A tryptophan on one of the target's strands was the most distinctive residue of the binding site, which also held several other nonpolar side chains, a histidine and a number of charged groups. The target was a BsuPI-related putative proteinase inhibitor from Pallidibacillus thermolactis, possibly a single domain of it, and the binder was a 126-residue nanobody. All structures and outcomes described here were model predictions, and experiments might show different effects on binding.

Target sequence: MEEQKENLNKSEEKNGSIEKEFVNKKVGSEVAKHFQSLLQIKKEDGNLLLDFTLNNISKEDLTLTFTSGQHYDFLIFNKDNNLIYQWSKGRFFTMGMKDVMLEPGDQLKWSTSWDFENQIGEQVSKDEEYLIEFLVTAQVEPKVSPEELRSKEKYIP

Starting nanobody sequence: EVQLVESGGGLVQPGGSLRLSCAASGRQPRQYNAAWFRQAPGQEREFVAGILGIIDAWLYADSVRGRFTNSRDNSKNTLYLQMNSLRAEDTAVYYCAADSGPGGRTRKFNRAKFYWGQGTLVTVSS

This is the structural model for those sequences.
Amino acid sequence: MEEQKENLNKSEEKNGSIEKEFVNKKVGSEVAKHFQSLLQIKKEDGNLLLDFTLNNISKEDLTLTFTSGQHYDFLIFNKDNNLIYQWSKGRFFTMGMKDVMLEPGDQLKWSTSWDFENQIGEQVSKDEEYLIEFLVTAQVEPKVSPEELRSKEKYIP
Amino acid sequence: EVQLVESGGGLVQPGGSLRLSCAASGRQPRQYNAAWFRQAPGQEREFVAGILGIIDAWLYADSVRGRFTNSRDNSKNTLYLQMNSLRAEDTAVYYCAADSGPGGRTRKFNRAKFYWGQGTLVTVSS
Repeated sequence: MEEQKENLNKSEEKNGSIEKEFVNKKVGSEVAKHFQSLLQIKKEDGNLLLDFTLNNISKEDLTLTFTSGQHYDFLIFNKDNNLIYQWSKGRFFTMGMKDVMLEPGDQLKWSTSWDFENQIGEQVSKDEEYLIEFLVTAQVEPKVSPEELRSKEKYIP
Repeated sequence: EVQLVESGGGLVQPGGSLRLSCAASGRQPRQYNAAWFRQAPGQEREFVAGILGIIDAWLYADSVRGRFTNSRDNSKNTLYLQMNSLRAEDTAVYYCAADSGPGGRTRKFNRAKFYWGQGTLVTVSS
């Protein structure tokens, strides 16, 4: 189980050996985790459906602030790790701030899709692997690591 | 002003499913939040699930996550709540609500500004 507070350690003076059974792993500096994010993908009707969930797994209210009409983005990388599509490129978003408060245990879900076209509209193979990264573009109070607002999933034909 | 009418409630066995509908009529903002709440006897009305139209996202309370799914048919101005794997503690009157405000700096749901439907009863019992 991951520690949820930033606790550096000095470790503890111990001696202890930190034996918690985890000799297999170490724990360094830790930041308390506030969100659990998950990207799920499914091929349907020739498109790739993307469902992203963001759960408040903390015990406090979290406020998300969106500073424009862009509430998320997703990026598609091919097997050579080249970016072939980014959803936000070429789109216009209105300016304006919106705040959403999530209570402990609440879940937000966004759904969108990718039509297997690269950035210039050319169809790419549905028989190759792709890596999809989805991210929510909010600022959060209290502050969280940006990694908590994103998730990756691999498309395997 | 918005008028909301719920339907689809009834008696169902534990583990069963129901789908609730909330039909909206009247003048509506182009972008608004809408939600389902429920109230068991003697309890406060509690949030269940909804859409935050201001950020194009669905929101689910922890107690129903994974079991309930919202959807919306904009051509019919109708919000749906699909309820699966029902449990006795889901027994309640379910209300549809919509706030009257457009987007902007708005909290999750501003209950003081909701239009409420009359409710539809869901009973989960053997």

Residues were numbered sequentially along each chain, without an antibody numbering scheme. Target residues are labelled as such, and all others belong to the nanobody. Each candidate was made from the best design so far, termed the parent, and compared with it.

In the starting model, CDR2 and the adjoining framework lay along a target strand, with W58 and Y60 pairing backbone to backbone with target K109 and Q107. I55 rested against target F66, H71, V100 and L108, and its backbone hydrogen-bonded to target H71 and W110. From CDR3, R105 formed a salt bridge with target D99, and K108 did so with target E103 and D106.

The first candidate combined L52N in CDR2 with T106Y and K108M in CDR3, and it ranked far worse than the parent. No reliable pose was obtained, so only the old contacts could inform an explanation. L52 had packed against target V100, T106 had grazed target D99 and V100, and K108 had paired with target E103 and D106. Making a nonpolar contact polar while removing a charge that faced acidic residues was plausibly costly, although the effects could not be separated.

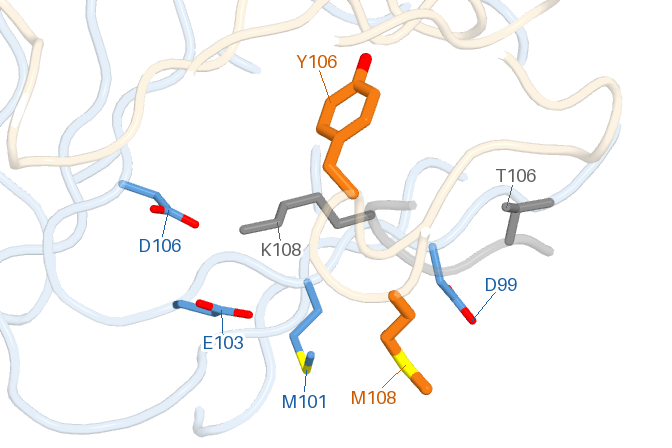
K108M and T106Y, laid onto the parent's pose, are shown near target D99, M101, E103 and D106, with old side chains in gray, new ones in orange and target residues in blue. Each close-up shows one of several predicted models, with close polar atoms joined by dashes; some don't hold up in repeat predictions, and the text doesn't count them.

With I55F, W58I and L59Y, all in CDR2, the candidate scored far below the parent. It too could not be placed on the target with confidence. I55 had occupied the patch around target F66 and V100, W58 had paired with the backbone of target K109, and L59 had lain against target D106 and L108. Aromatic rings at 55 and 59 may have been too bulky for surfaces that had accommodated aliphatic side chains.

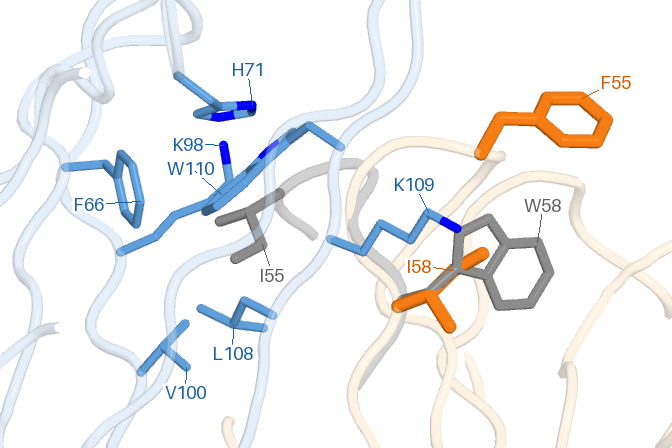
I55F and W58I are laid onto the parent's pose beside target F66, H71, K98, V100, L108, K109 and W110.

The single CDR2 mutation D56E left the ranking essentially unchanged. Aspartate had made only marginal contact with target H71 and W110, whereas the longer glutamate reached target H71, packing against it and forming a hydrogen bond. New backbone hydrogen bonds also linked I54 to target K98 and R107 to target M101. These added contacts brought no clear advantage, and the parent was retained.

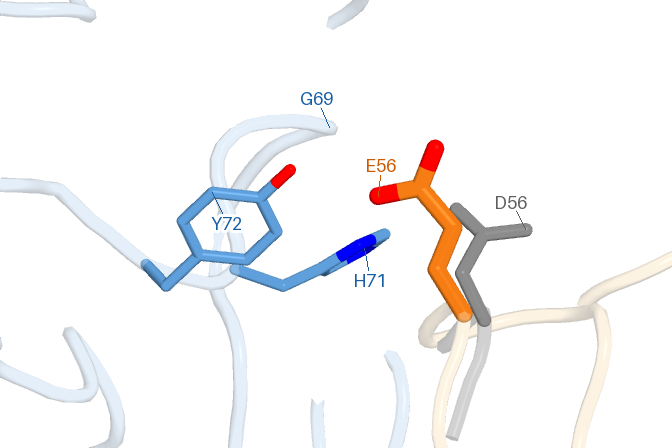
D56E is shown with target G69, H71 and Y72.

G104P, in CDR3, ranked level with the parent. Glycine had only brushed target M97 and K98, while the proline backbone hydrogen-bonded to that of target D99. Y60 gained packing against target Q107, but R105 lost its contact with target M97. The gains and the loss may have offset each other, and the mutation was not kept.

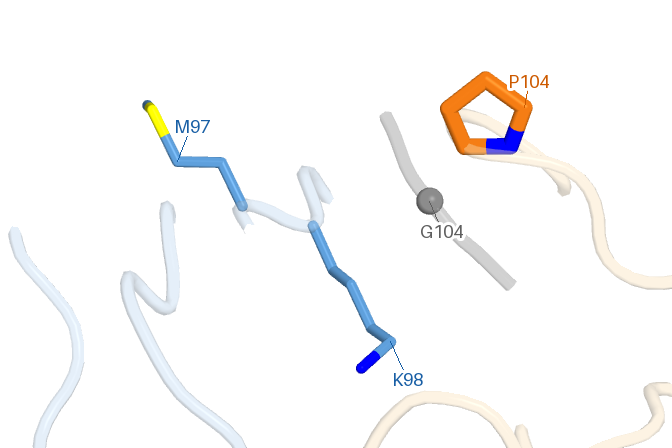
G104P is shown with target M97 and K98.

Predicted affinity rose when W58Y in CDR2 was combined with G104Y and T106R in CDR3. Y58 preserved the backbone pairing with target K109. Y104 formed backbone hydrogen bonds with target D99 and M101 and laid its side chain on target V100, a contact that glycine could not offer. R106, replacing a threonine that had hardly engaged the target, formed salt bridges with target E103 and D106.

Neighbouring contacts were rearranged as well. R105 left target M97 and D99 to pack on target M101, and K108 lost its salt bridge to target D106. R107 gained one to target D61, and the I54 backbone bonded to target K98. Closer pairing of CDR3 with the target strand and better placement of positive charge were likely explanations, though no single mutation could be credited. This candidate became the parent.

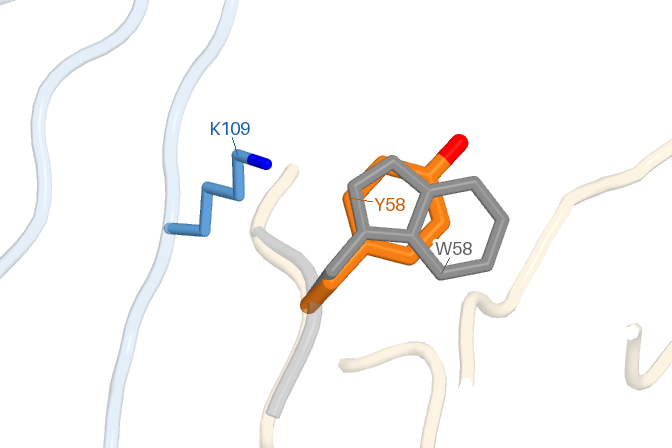
W58Y is shown with target K109.

A candidate carrying I54L, I55V and Y58I in CDR2 ranked far lower than this new parent. L54 still packed on target K98 but lacked the backbone hydrogen bond to it. The shorter V55 touched target K98 and no longer reached target L108, while keeping its other contacts, and I58 still paired with target K109. These modest differences did not fully account for so large a drop.

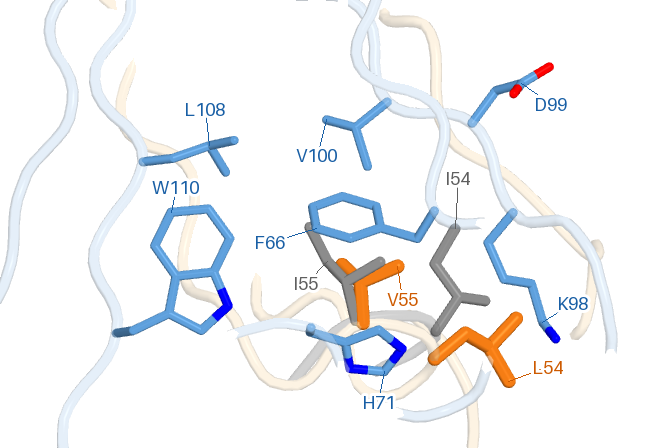
I55V and I54L are shown among target F66, H71, K98, D99, V100, L108 and W110.

The modelled interaction weakened with I54D and I55L in CDR2 together with P102Y in CDR3. The pose shifted, and D54 formed a salt bridge with target K98 in place of the earlier backbone hydrogen bond. L55 gained contact with target K98 but lost both the packing on target L108 and the backbone bond to target H71. P102 had skimmed target M97, K98 and D99, and Y102 skimmed only the lysine. Elsewhere, A57 gained packing on target L108 and R107 lost its packing on target E103. The new charge pair apparently did not compensate for the altered fit.

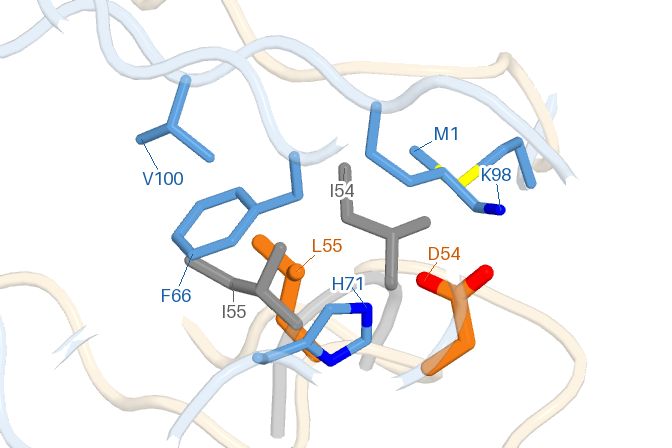
I55L and I54D are shown with target M1, F66, H71, K98 and V100, with the parent laid onto the new pose.

D56E in CDR2, this time accompanied by G103R and R105N in CDR3, scored above the parent. E56 again packed against target H71 and hydrogen-bonded to it. Where glycine had scarcely met target D99, R103 lay against it and formed a salt bridge. N105 kept the packing on target M101 that arginine had provided, and I55 gained contact with target K98. In effect, a positive charge moved from a position where it had no acidic partner to one where it did. That was a plausible source of the gain, since D56E alone had been neutral in the starting design, but it was not tested separately. All three mutations were carried forward.

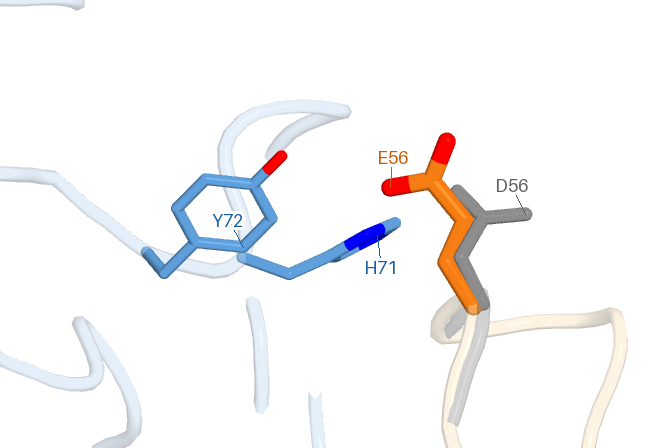
D56E is shown with target H71 and Y72.

Introducing L52S, A57L and Y58I into CDR2 made the candidate rank far worse. Its position on the target was uncertain, so no new contacts could be assigned. In the parent, L52 had packed on target V100, A57 had sat against target W110, and Y58 had paired with target K109. Serine offered little nonpolar surface, and leucine may have crowded the tryptophan. Isoleucine at 58 had now appeared in three poorly ranked candidates, but always alongside other mutations.

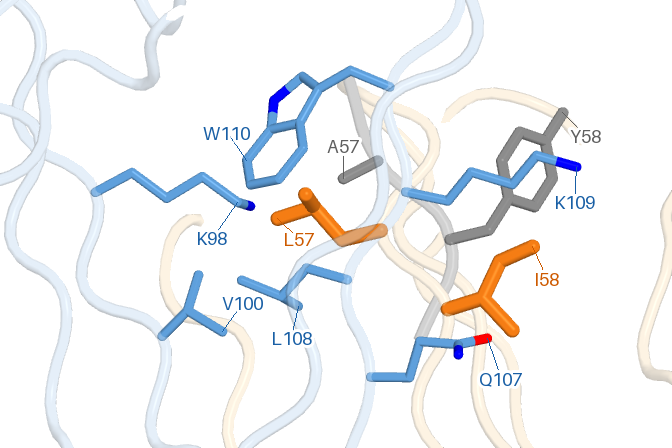
A57L and Y58I are shown with target K98, V100, Q107, L108, K109 and W110.

Predicted affinity fell with the single CDR3 mutation R107L. Arginine had formed salt bridges with target D61 and E103 and packed against the latter, whereas leucine made no persistent contact with the target. The result suggested that a long, positively charged side chain was useful beside these acidic loop residues, and R107 was retained.

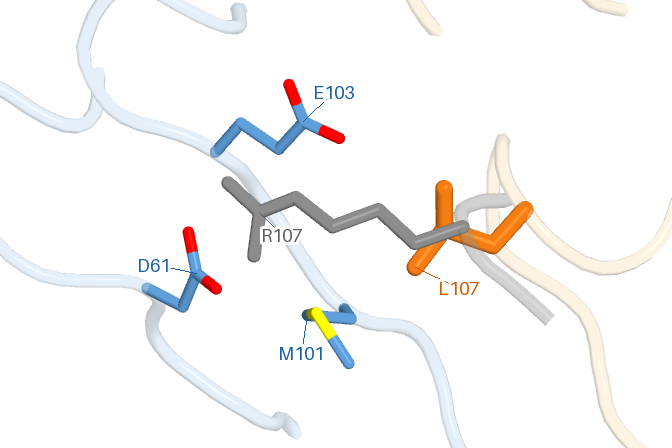
R107L is shown with target D61, M101 and E103.

A57Q, alone in CDR2, scored far below the parent. No dependable pose emerged. Alanine had packed its methyl group against target W110, so the likeliest reading was that this nonpolar spot could not accept a longer, polar side chain. A shortage of room would also fit the earlier result with leucine here.

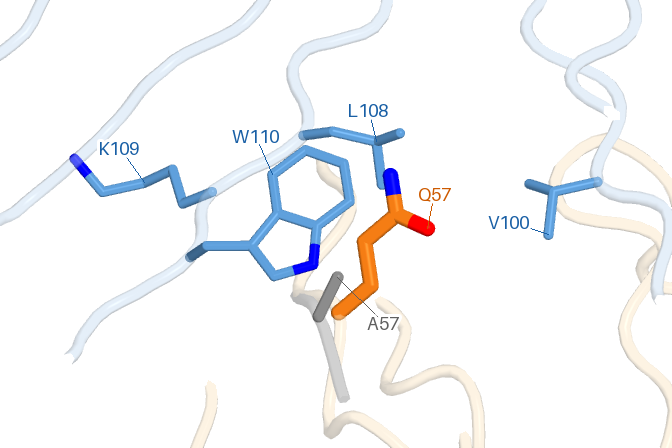
A57Q is laid onto the parent's pose beside target V100, L108, K109 and W110.

The modelled interaction grew stronger with Y104F in CDR3. Like tyrosine, phenylalanine packed on target V100 and kept the backbone hydrogen bonds with target D99 and M101, so the contacts did not explain the gain. The tyrosine hydroxyl had no evident partner, and removing it may have suited the nonpolar surroundings. This candidate became the parent.

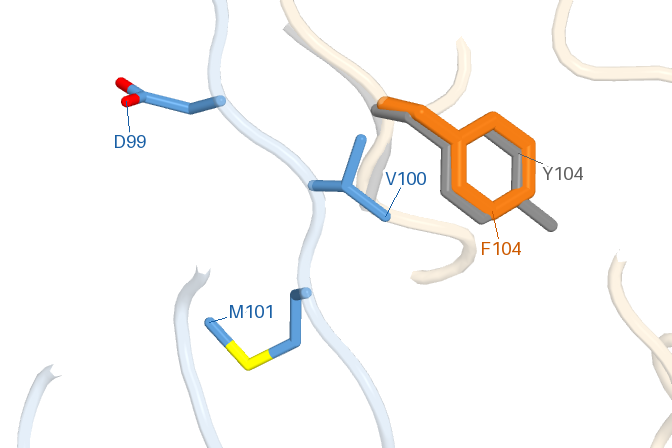
Y104F is shown with target D99, V100 and M101.

The CDR2 mutation I55Q ranked far lower than the parent. Glutamine gave up the packing on target F66, K98, V100 and L108, along with the backbone bonds to target H71 and W110. It instead lay against target H71 and Y72 and hydrogen-bonded to the backbone of target G69 and H71. The I54 backbone lost its bonds to target H71 and K98, and E56 lost its bond to target H71, although N33 gained one to target K98. The polar side chain appeared to abandon the hydrophobic patch and unsettle its neighbours.

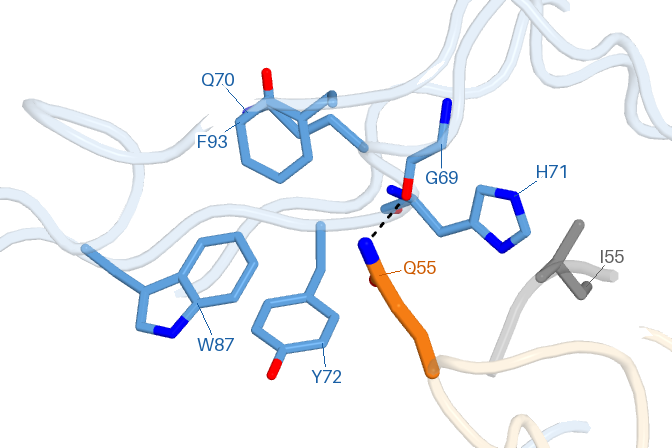
I55Q is shown with target G69, Q70, H71, Y72, W87 and F93, with the parent laid onto the new pose.

With I55M at the same position, predicted affinity fell, though less steeply. Methionine kept the backbone bonds to target H71 and W110 and the packing on target F66, K98 and V100. It also touched target D99, but no longer packed on target H71 or L108. Nonpolar character thus seemed to preserve much of the interaction, while the branched shape of isoleucine fitted better. Valine and leucine had likewise missed target L108.

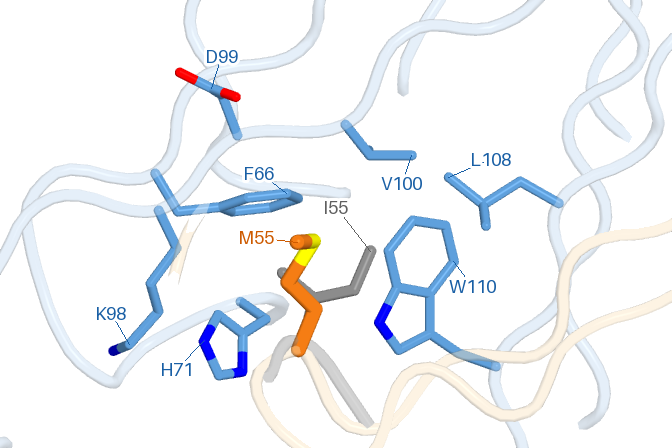
I55M is shown among target F66, H71, K98, D99, V100, L108 and W110.

The CDR2 combination I55P, A57L and Y58P scored far below the parent. The model gave no trustworthy placement for it. I55 and Y58 had both bound the target through backbone hydrogen bonds, and proline, which lacks an amide hydrogen and restricts the chain, probably disrupted that arrangement. Leucine also replaced the small alanine that had fitted against target L108 and W110. The individual contributions remained unresolved.

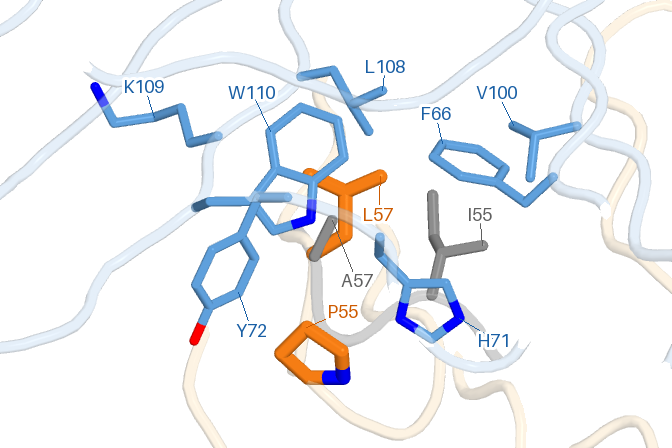
I55P and A57L are laid onto the parent's pose beside target F66, H71, Y72, V100, L108, K109 and W110.

The best design overall was the Y104F candidate, which differed from the start by D56E, W58Y, G103R, G104F, R105N and T106R. It ranked far better than the starting nanobody, and its interface was predicted with confidence.

Final nanobody sequence: EVQLVESGGGLVQPGGSLRLSCAASGRQPRQYNAAWFRQAPGQEREFVAGILGIIEAYLYADSVRGRFTNSRDNSKNTLYLQMNSLRAEDTAVYYCAADSGPRFNRRKFNRAKFYWGQGTLVTVSS

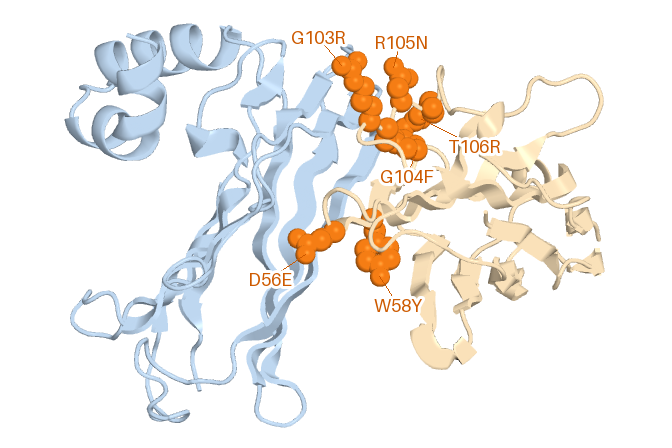
The whole final complex is shown with the target in pale blue, the nanobody in pale orange and the side chains that differ from the start as orange spheres.

Overall, the predictions favored a binder that paired its backbone with two stretches of the target, using positions 58 and 60 for target K109 and Q107, and positions 102 and 104 for target D99 and M101. On the nonpolar surface they favored isoleucine at 55, spanning target F66, H71, V100 and L108, a small alanine at 57 against target W110, and phenylalanine at 104 on target V100. The best design also kept aliphatic residues at 52, 54 and 59 and an aromatic one at 58, although these were never varied alone. The target's acidic residues were best matched by arginines, at 103 for target D99, at 106 for target E103 and D106, and at 107 for target D61 and E103, with the evidence most direct at 107. The changes to avoid, by these predictions, were polar or differently shaped side chains at 55, larger ones at 57, loss of the charge at 107 and, less certainly, prolines where the CDR2 backbone bonded to the target.